Side-chain chemistry of a nanobody against a DinI family protein

The site on this DinI family protein mixes acidic, polar and hydrophobic residues across helices, strands and a loop. Covering such a surface is a chemical problem: polar groups that lose their water need new partners, and nonpolar groups need a close fit.

Target sequence: MRIEISIAKEKISKMPKGSTEALKQEMTRRVSKRYDDVEVIVKSASNDGLSVFRVTDKDEAKAFVQETLQDTWENADDWFVQ

Starting nanobody (VHH): QVQLVESGGGLVQPRGSLRLSCAASGFSVRLARMSWYRQAPGKEREMVSTIFSTNGRTNYSDSVKGRFTISRDNAKNTVYLHMNSLKPEDTAVYYCNAATFFNNPWGQGTQVTVSS

All structures and outcomes here are computed by comparing predicted interfaces, and none is measured. Numbering runs sequentially along each chain and follows no antibody scheme. Each round makes substitutions in the binder's baseline, the best design so far, which at first is the starting nanobody.

Round 1. Problem: Is Ser53Arg + Phe101Glu a gain or a loss for binding? Solution: A predicted loss. A small hydroxyl side chain in CDR2 becomes long and positive, and a ring in CDR3 becomes an acid. Neither the starting design nor this variant has a reliable placement on the target, so contacts cannot explain the result, and neither substitution can be blamed alone.

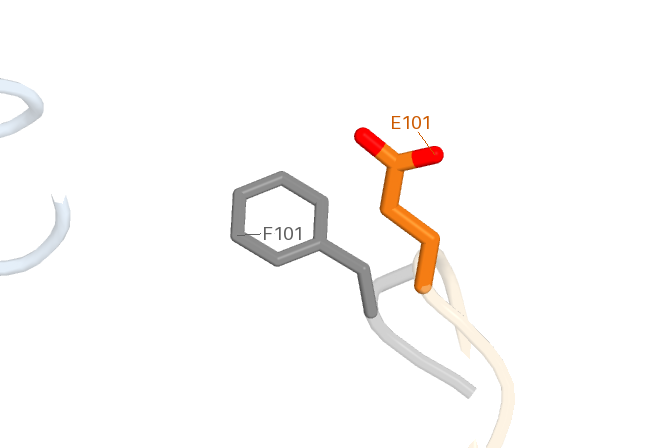
Phe101Glu, with the old binder laid onto the new pose and no target residue close enough to draw; close-ups show old side chains in gray, new ones in orange and target residues in blue. Throughout, dashed lines are the polar contacts of just the one model drawn; the text goes by what most predictions agree on, which may be fewer bonds.

Round 2. Problem: Does Phe102Lys damage the interface? Solution: Yes, predicted binding suffers. A flexible, positively charged chain replaces another CDR3 ring. The binder's placement stays uncertain, so no particular contact accounts for the decline.

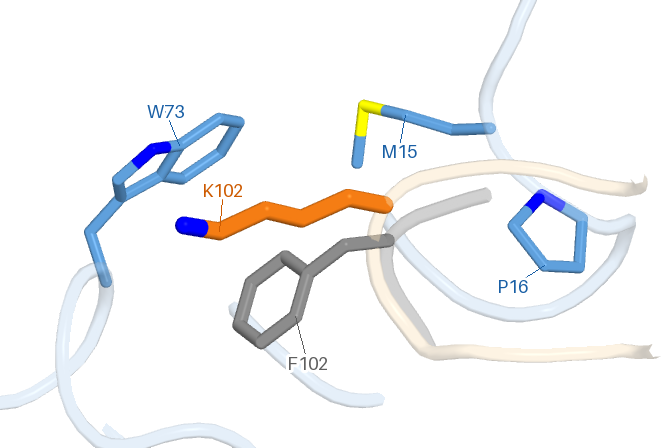
Phe102Lys with the target's Met15, Pro16 and Trp73, the old binder laid onto the new pose.

Round 3. Problem: What is the binding verdict on Phe52Leu + Phe102Leu? Solution: Unfavorable, with weaker binding expected. These CDR2 and CDR3 positions stay hydrophobic but lose their flat aromatic faces. There is no trustworthy complex to inspect, and the two effects cannot be separated.

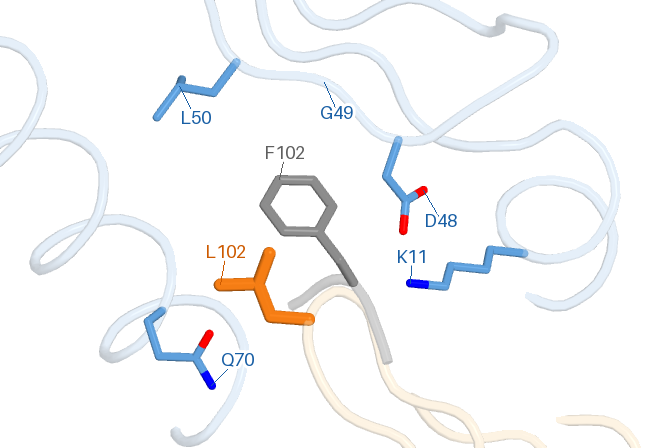
Phe102Leu with the target's Lys11, Asp48, Gly49, Leu50 and Gln70.

Round 4. Problem: Is Phe101Lys likely to strengthen binding? Solution: No, it is predicted to weaken it. Both charges have now appeared at binder position 101 in losing variants. That may reflect a need for a nonpolar side chain, though the binding geometry is too uncertain to show it.

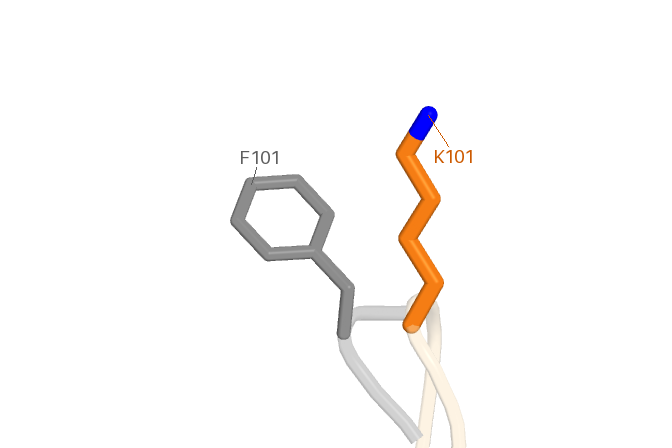
Phe101Lys, the old binder laid onto the new pose, with no target residue near enough to draw.

Round 5. Problem: Does binding gain or lose from Ser53Thr? Solution: It loses, by prediction. Threonine keeps the hydroxyl and adds a methyl group close to the CDR2 backbone. Crowding is conceivable, but neither design sits on the target definitely enough to tell.

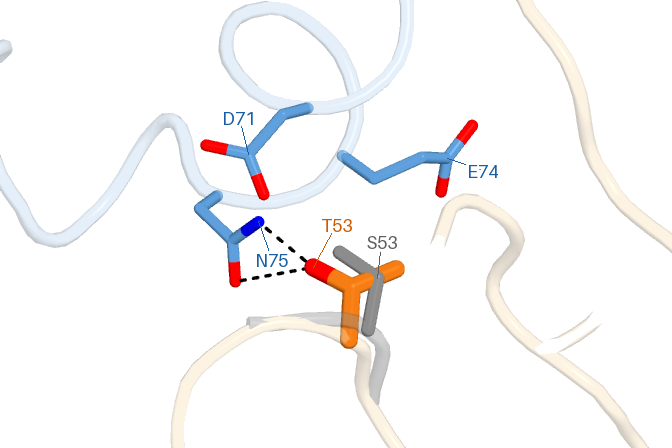
Ser53Thr with the target's Asp71, Glu74 and Asn75, the old binder laid onto the new pose.

Round 6. Problem: Does Ser53Phe harm the interface? Solution: Yes, modelled binding suffers. The hydroxyl gives way to a bulky ring, and no dependable contacts emerge. Every replacement for the binder's Ser53 so far is larger than serine, which hints at limited room.

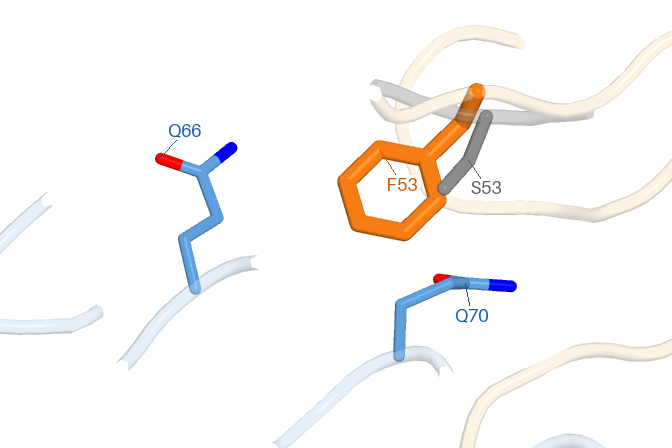
Ser53Phe with the target's Gln66 and Gln70, the old binder laid onto the new pose.

Round 7. Problem: What is the verdict on Phe101Met? Solution: Unfavorable, with weaker predicted binding. Methionine is nonpolar but flexible, so hydrophobicity alone seems insufficient here, although the unresolved placement leaves the cause open. The starting design remains the baseline.

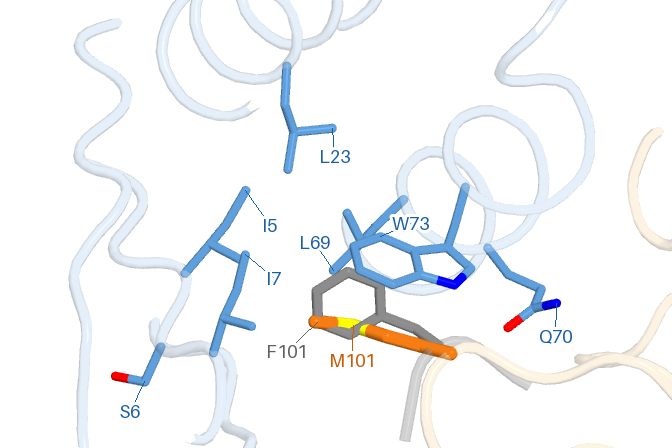
Phe101Met with target residues including Ile5, Ile7, Leu69 and Trp73.

Round 8. Problem: Is Phe52Arg likely to strengthen binding? Solution: Yes, the prediction improves, and the substitution enters the baseline. Where the phenylalanine design has no settled position, this one does, with the binder's Arg52 hydrogen bonding to the target's Asn75. That residue lies on a helix beside the acidic Glu74 and Asp78. A positive hydrogen bond donor plausibly suits this surface better than a hydrophobic side chain.

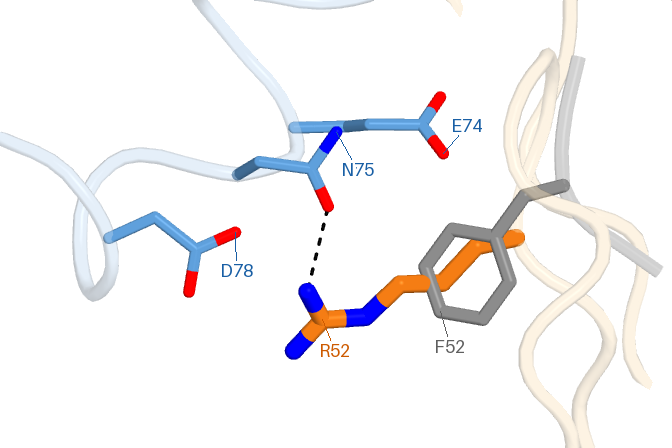
Phe52Arg with the target's Glu74, Asn75 and Asp78.

Round 9. Problem: Is Leu31Thr + Ser53Asn a gain or a loss? Solution: A large predicted loss. In the baseline, Leu31 of CDR1 rests against the target's Glu67, while Ser53 hydrogen bonds to the target's Glu74 through both backbone and side chain. The variant no longer docks reliably. Shortening the leucine may remove support, and enlarging the serine may spoil its bonding geometry, but this round cannot apportion the damage.

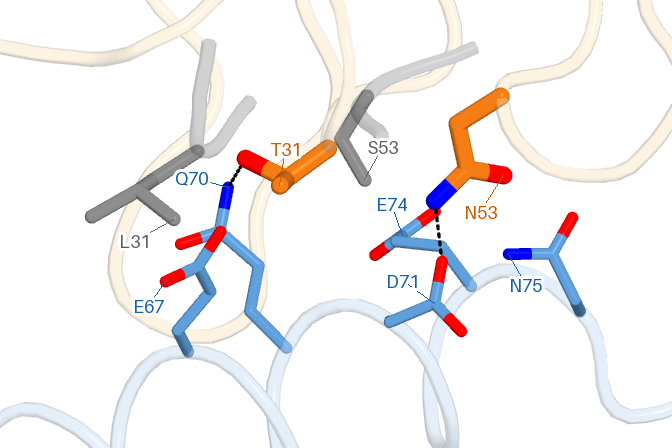
Leu31Thr + Ser53Asn with the target's Glu67, Gln70, Asp71, Glu74 and Asn75.

Round 10. Problem: Does Phe101His damage the interface? Solution: Yes, predicted binding suffers badly. The binder's Phe101 nestles among the target's Ile5 and Ile7, on a strand, and Leu69 and Trp73, on a helix. It also makes backbone hydrogen bonds with the target's Lys11 and Gln70. With histidine the placement becomes uncertain, probably because a smaller, polar ring fills this hydrophobic pocket poorly.

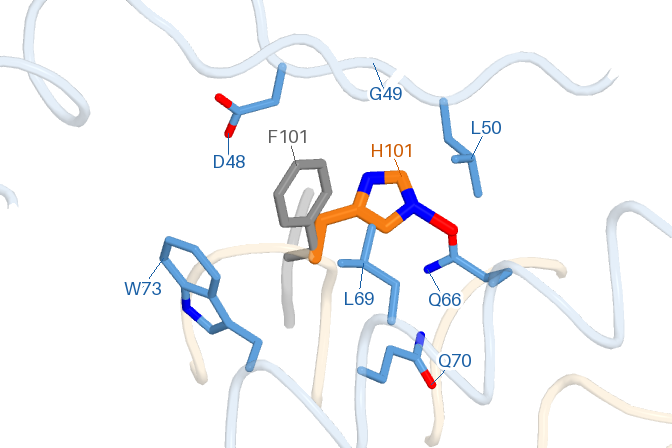
Phe101His with target residues including Leu50, Leu69, Gln70 and Trp73.

Round 11. Problem: What is the verdict on Thr100Ser + Phe102Tyr? Solution: Favorable, with stronger binding expected, and both join the baseline. In CDR3, Thr100 only grazes the target's Gln70, and Ser100 grazes Gln70 and Trp73. Phe102 lies against the target's Gly49 and Gln66, whereas Tyr102 lies against Asp48 in a target loop. A ring with a polar tip may suit that acidic neighbor, but neither substitution is tested alone, so the credit belongs to the pair.

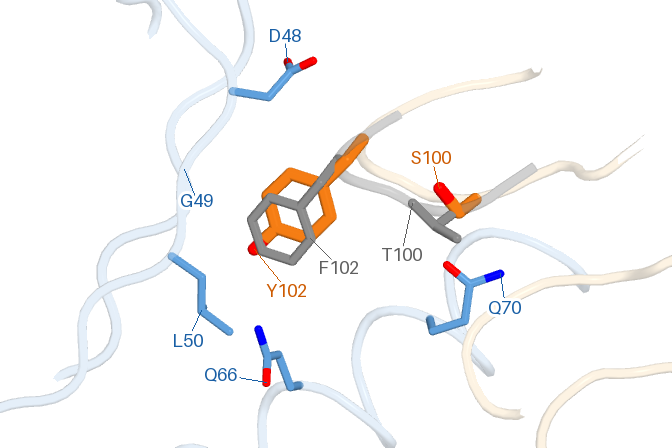
Thr100Ser + Phe102Tyr with the target's Asp48, Gly49, Leu50, Gln66 and Gln70.

Round 12. Problem: Is Phe101Tyr likely to strengthen binding? Solution: No, it is predicted to weaken it sharply. The binder's Phe101, which now touches the target's Asp48 as well as the hydrophobic pocket, gains only a hydroxyl, yet the complex loses its defined arrangement. The pocket presumably lacks either room or a bonding partner for that group.

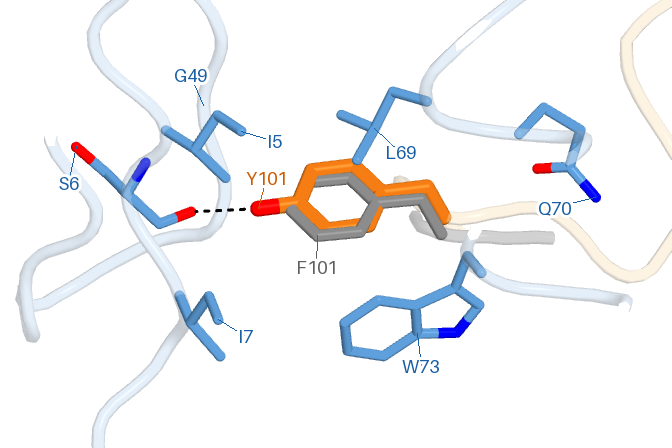
Phe101Tyr with target residues including Ile5, Ile7, Leu69 and Trp73.

Round 13. Problem: Does binding gain or lose from Thr54Arg? Solution: It gains, by prediction, and the baseline takes on Arg54. Threonine at this CDR2 position contacts only the target's Asp71. Arginine extends along the target helix, lying against Glu67, Thr68 and Asp71 and hydrogen bonding to Thr68. Its reach probably helps, as may its positive charge between two acids, although no salt bridge is modelled.

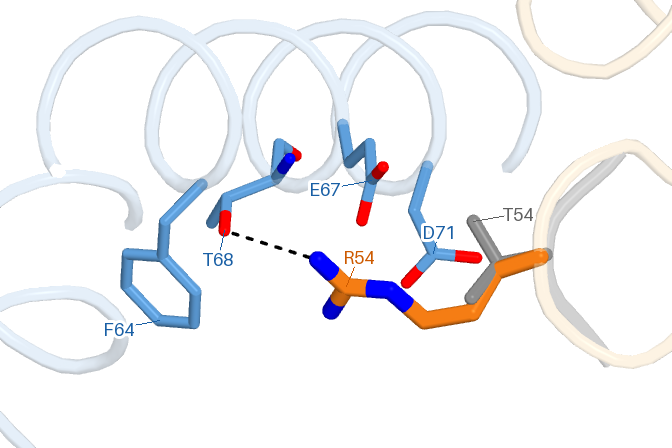
Thr54Arg with the target's Phe64, Glu67, Thr68 and Asp71.

Round 14. Problem: With Arg54 in place, does Phe101Tyr harm the interface? Solution: Yes, modelled binding again suffers severely. Phenylalanine holds the same pocket contacts and backbone bonds as before, and tyrosine again leaves the binder's position in doubt. The added CDR2 contacts apparently cannot make up for a poor fit in the pocket.

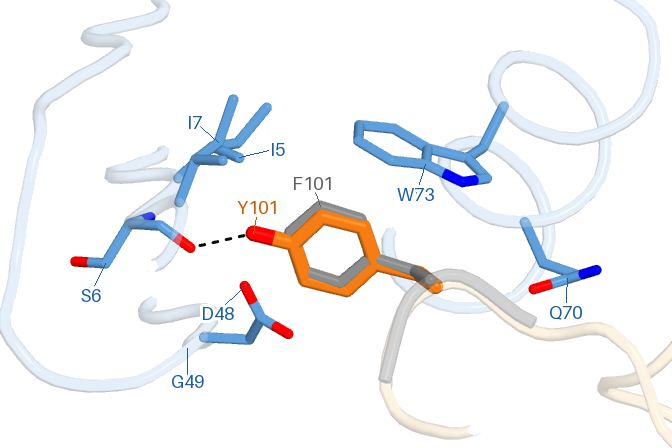
Phe101Tyr with target residues including Ile5, Ile7, Asp48 and Trp73.

Round 15. Problem: What is the verdict on Tyr102Ser? Solution: Unfavorable, with much weaker predicted binding. Tyrosine presses against the target's Asp48, while serine only brushes it. Both carry a hydroxyl, so the ring's size and reach are probably what is missed.

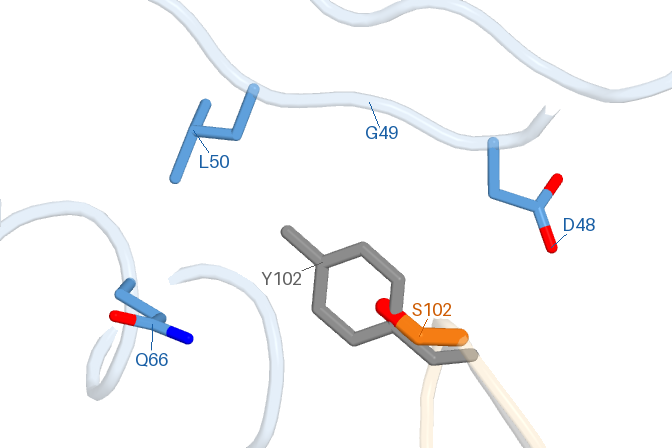
Tyr102Ser with the target's Asp48, Gly49, Leu50 and Gln66.

Round 16. Problem: Is Tyr102Gly likely to strengthen binding? Solution: No, it is expected to weaken it greatly. Glycine removes the side chain that meets the target's Asp48 and may also loosen CDR3 right beside Phe101. No convincing complex remains. Along with the earlier lysine, leucine and serine variants, this suggests that binder position 102 prefers an aromatic ring.

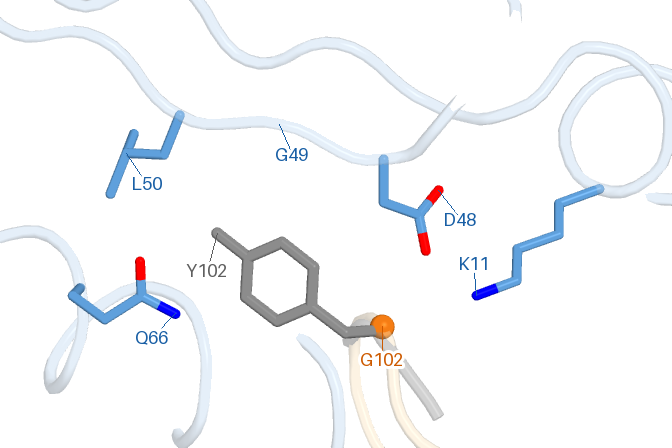
Tyr102Gly with the target's Lys11, Asp48, Gly49, Leu50 and Gln66.

Round 17. Problem: Is Ala99Tyr a gain or a loss? Solution: A large predicted gain, carried into the baseline. Alanine at this CDR3 position offers only a backbone hydrogen bond to the target's Gln70. Tyrosine keeps that bond and lays its ring against the target's Trp73 and Glu74. The benefit probably comes from covering helix surface that a methyl group cannot reach.

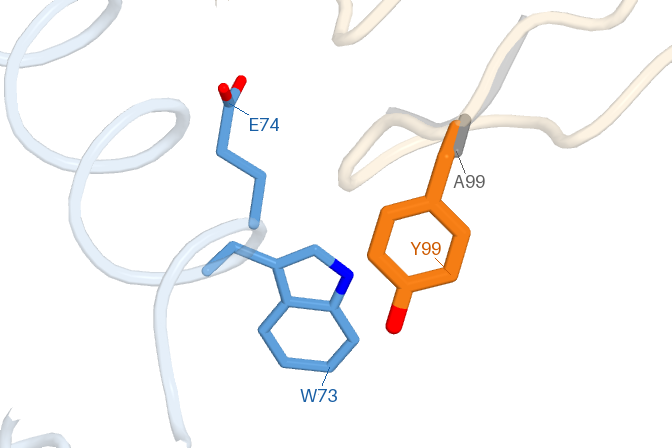
Ala99Tyr with the target's Trp73 and Glu74.

Round 18. Problem: Does Leu31Ser damage the interface? Solution: Yes, predicted binding suffers heavily, and the baseline stands. Leucine rests on the target's Glu67, whereas serine merely skims Gln70. Elsewhere, the binder loses Arg30's salt bridge to Glu67, Arg33's backbone hydrogen bond to Glu74 and Arg54's hydrogen bond to Thr68. Leucine's bulk seems to brace the surrounding polar contacts, a reading that also fits the threonine variant in round 9.

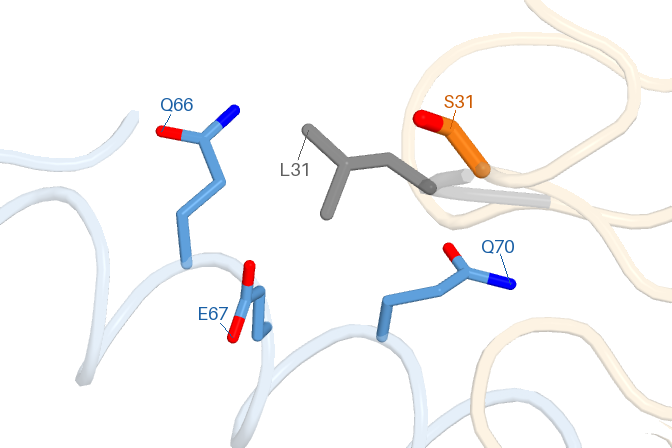
Leu31Ser with the target's Gln66, Glu67 and Gln70.

The best design overall comes from round 17 and carries Phe52Arg + Thr54Arg + Ala99Tyr + Thr100Ser + Phe102Tyr. It has a confidently modelled interface and is predicted to bind far better than the starting nanobody.

Final sequence: QVQLVESGGGLVQPRGSLRLSCAASGFSVRLARMSWYRQAPGKEREMVSTIRSRNGRTNYSDSVKGRFTISRDNAKNTVYLHMNSLKPEDTAVYYCNAYSFYNNPWGQGTQVTVSS

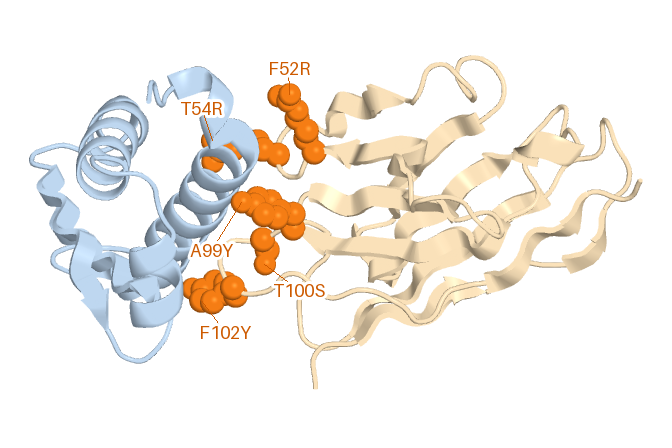
The whole final complex, with the target in pale blue, the binder in pale orange and the side chains that differ from the start as orange spheres.

For this target, the predictions favor a hydrophobic anchor supported by aromatic and polar contacts. The anchor is the binder's Phe101, in the pocket formed by the target's Ile5, Ile7, Leu69 and Trp73. Large rings are favored on either side: Tyr99 against the target's Trp73 and Glu74, and an aromatic at 102, here tyrosine against Asp48.

Along the acidic target helix, the predictions favor long, positive hydrogen bond donors, with the binder's Arg52 reaching Asn75 and Arg54 reaching Thr68. The binder's Arg30 and Arg33 engage Glu67 and Glu74, though neither is tested by substitution. They also favor keeping the small Ser53 to bond with the target's Glu74, and the bulky Leu31 against Glu67. The changes they disfavor are charged, polar or flexible replacements for Phe101, including even tyrosine, nonaromatic residues at 102, larger side chains at 53 and small polar ones at 31.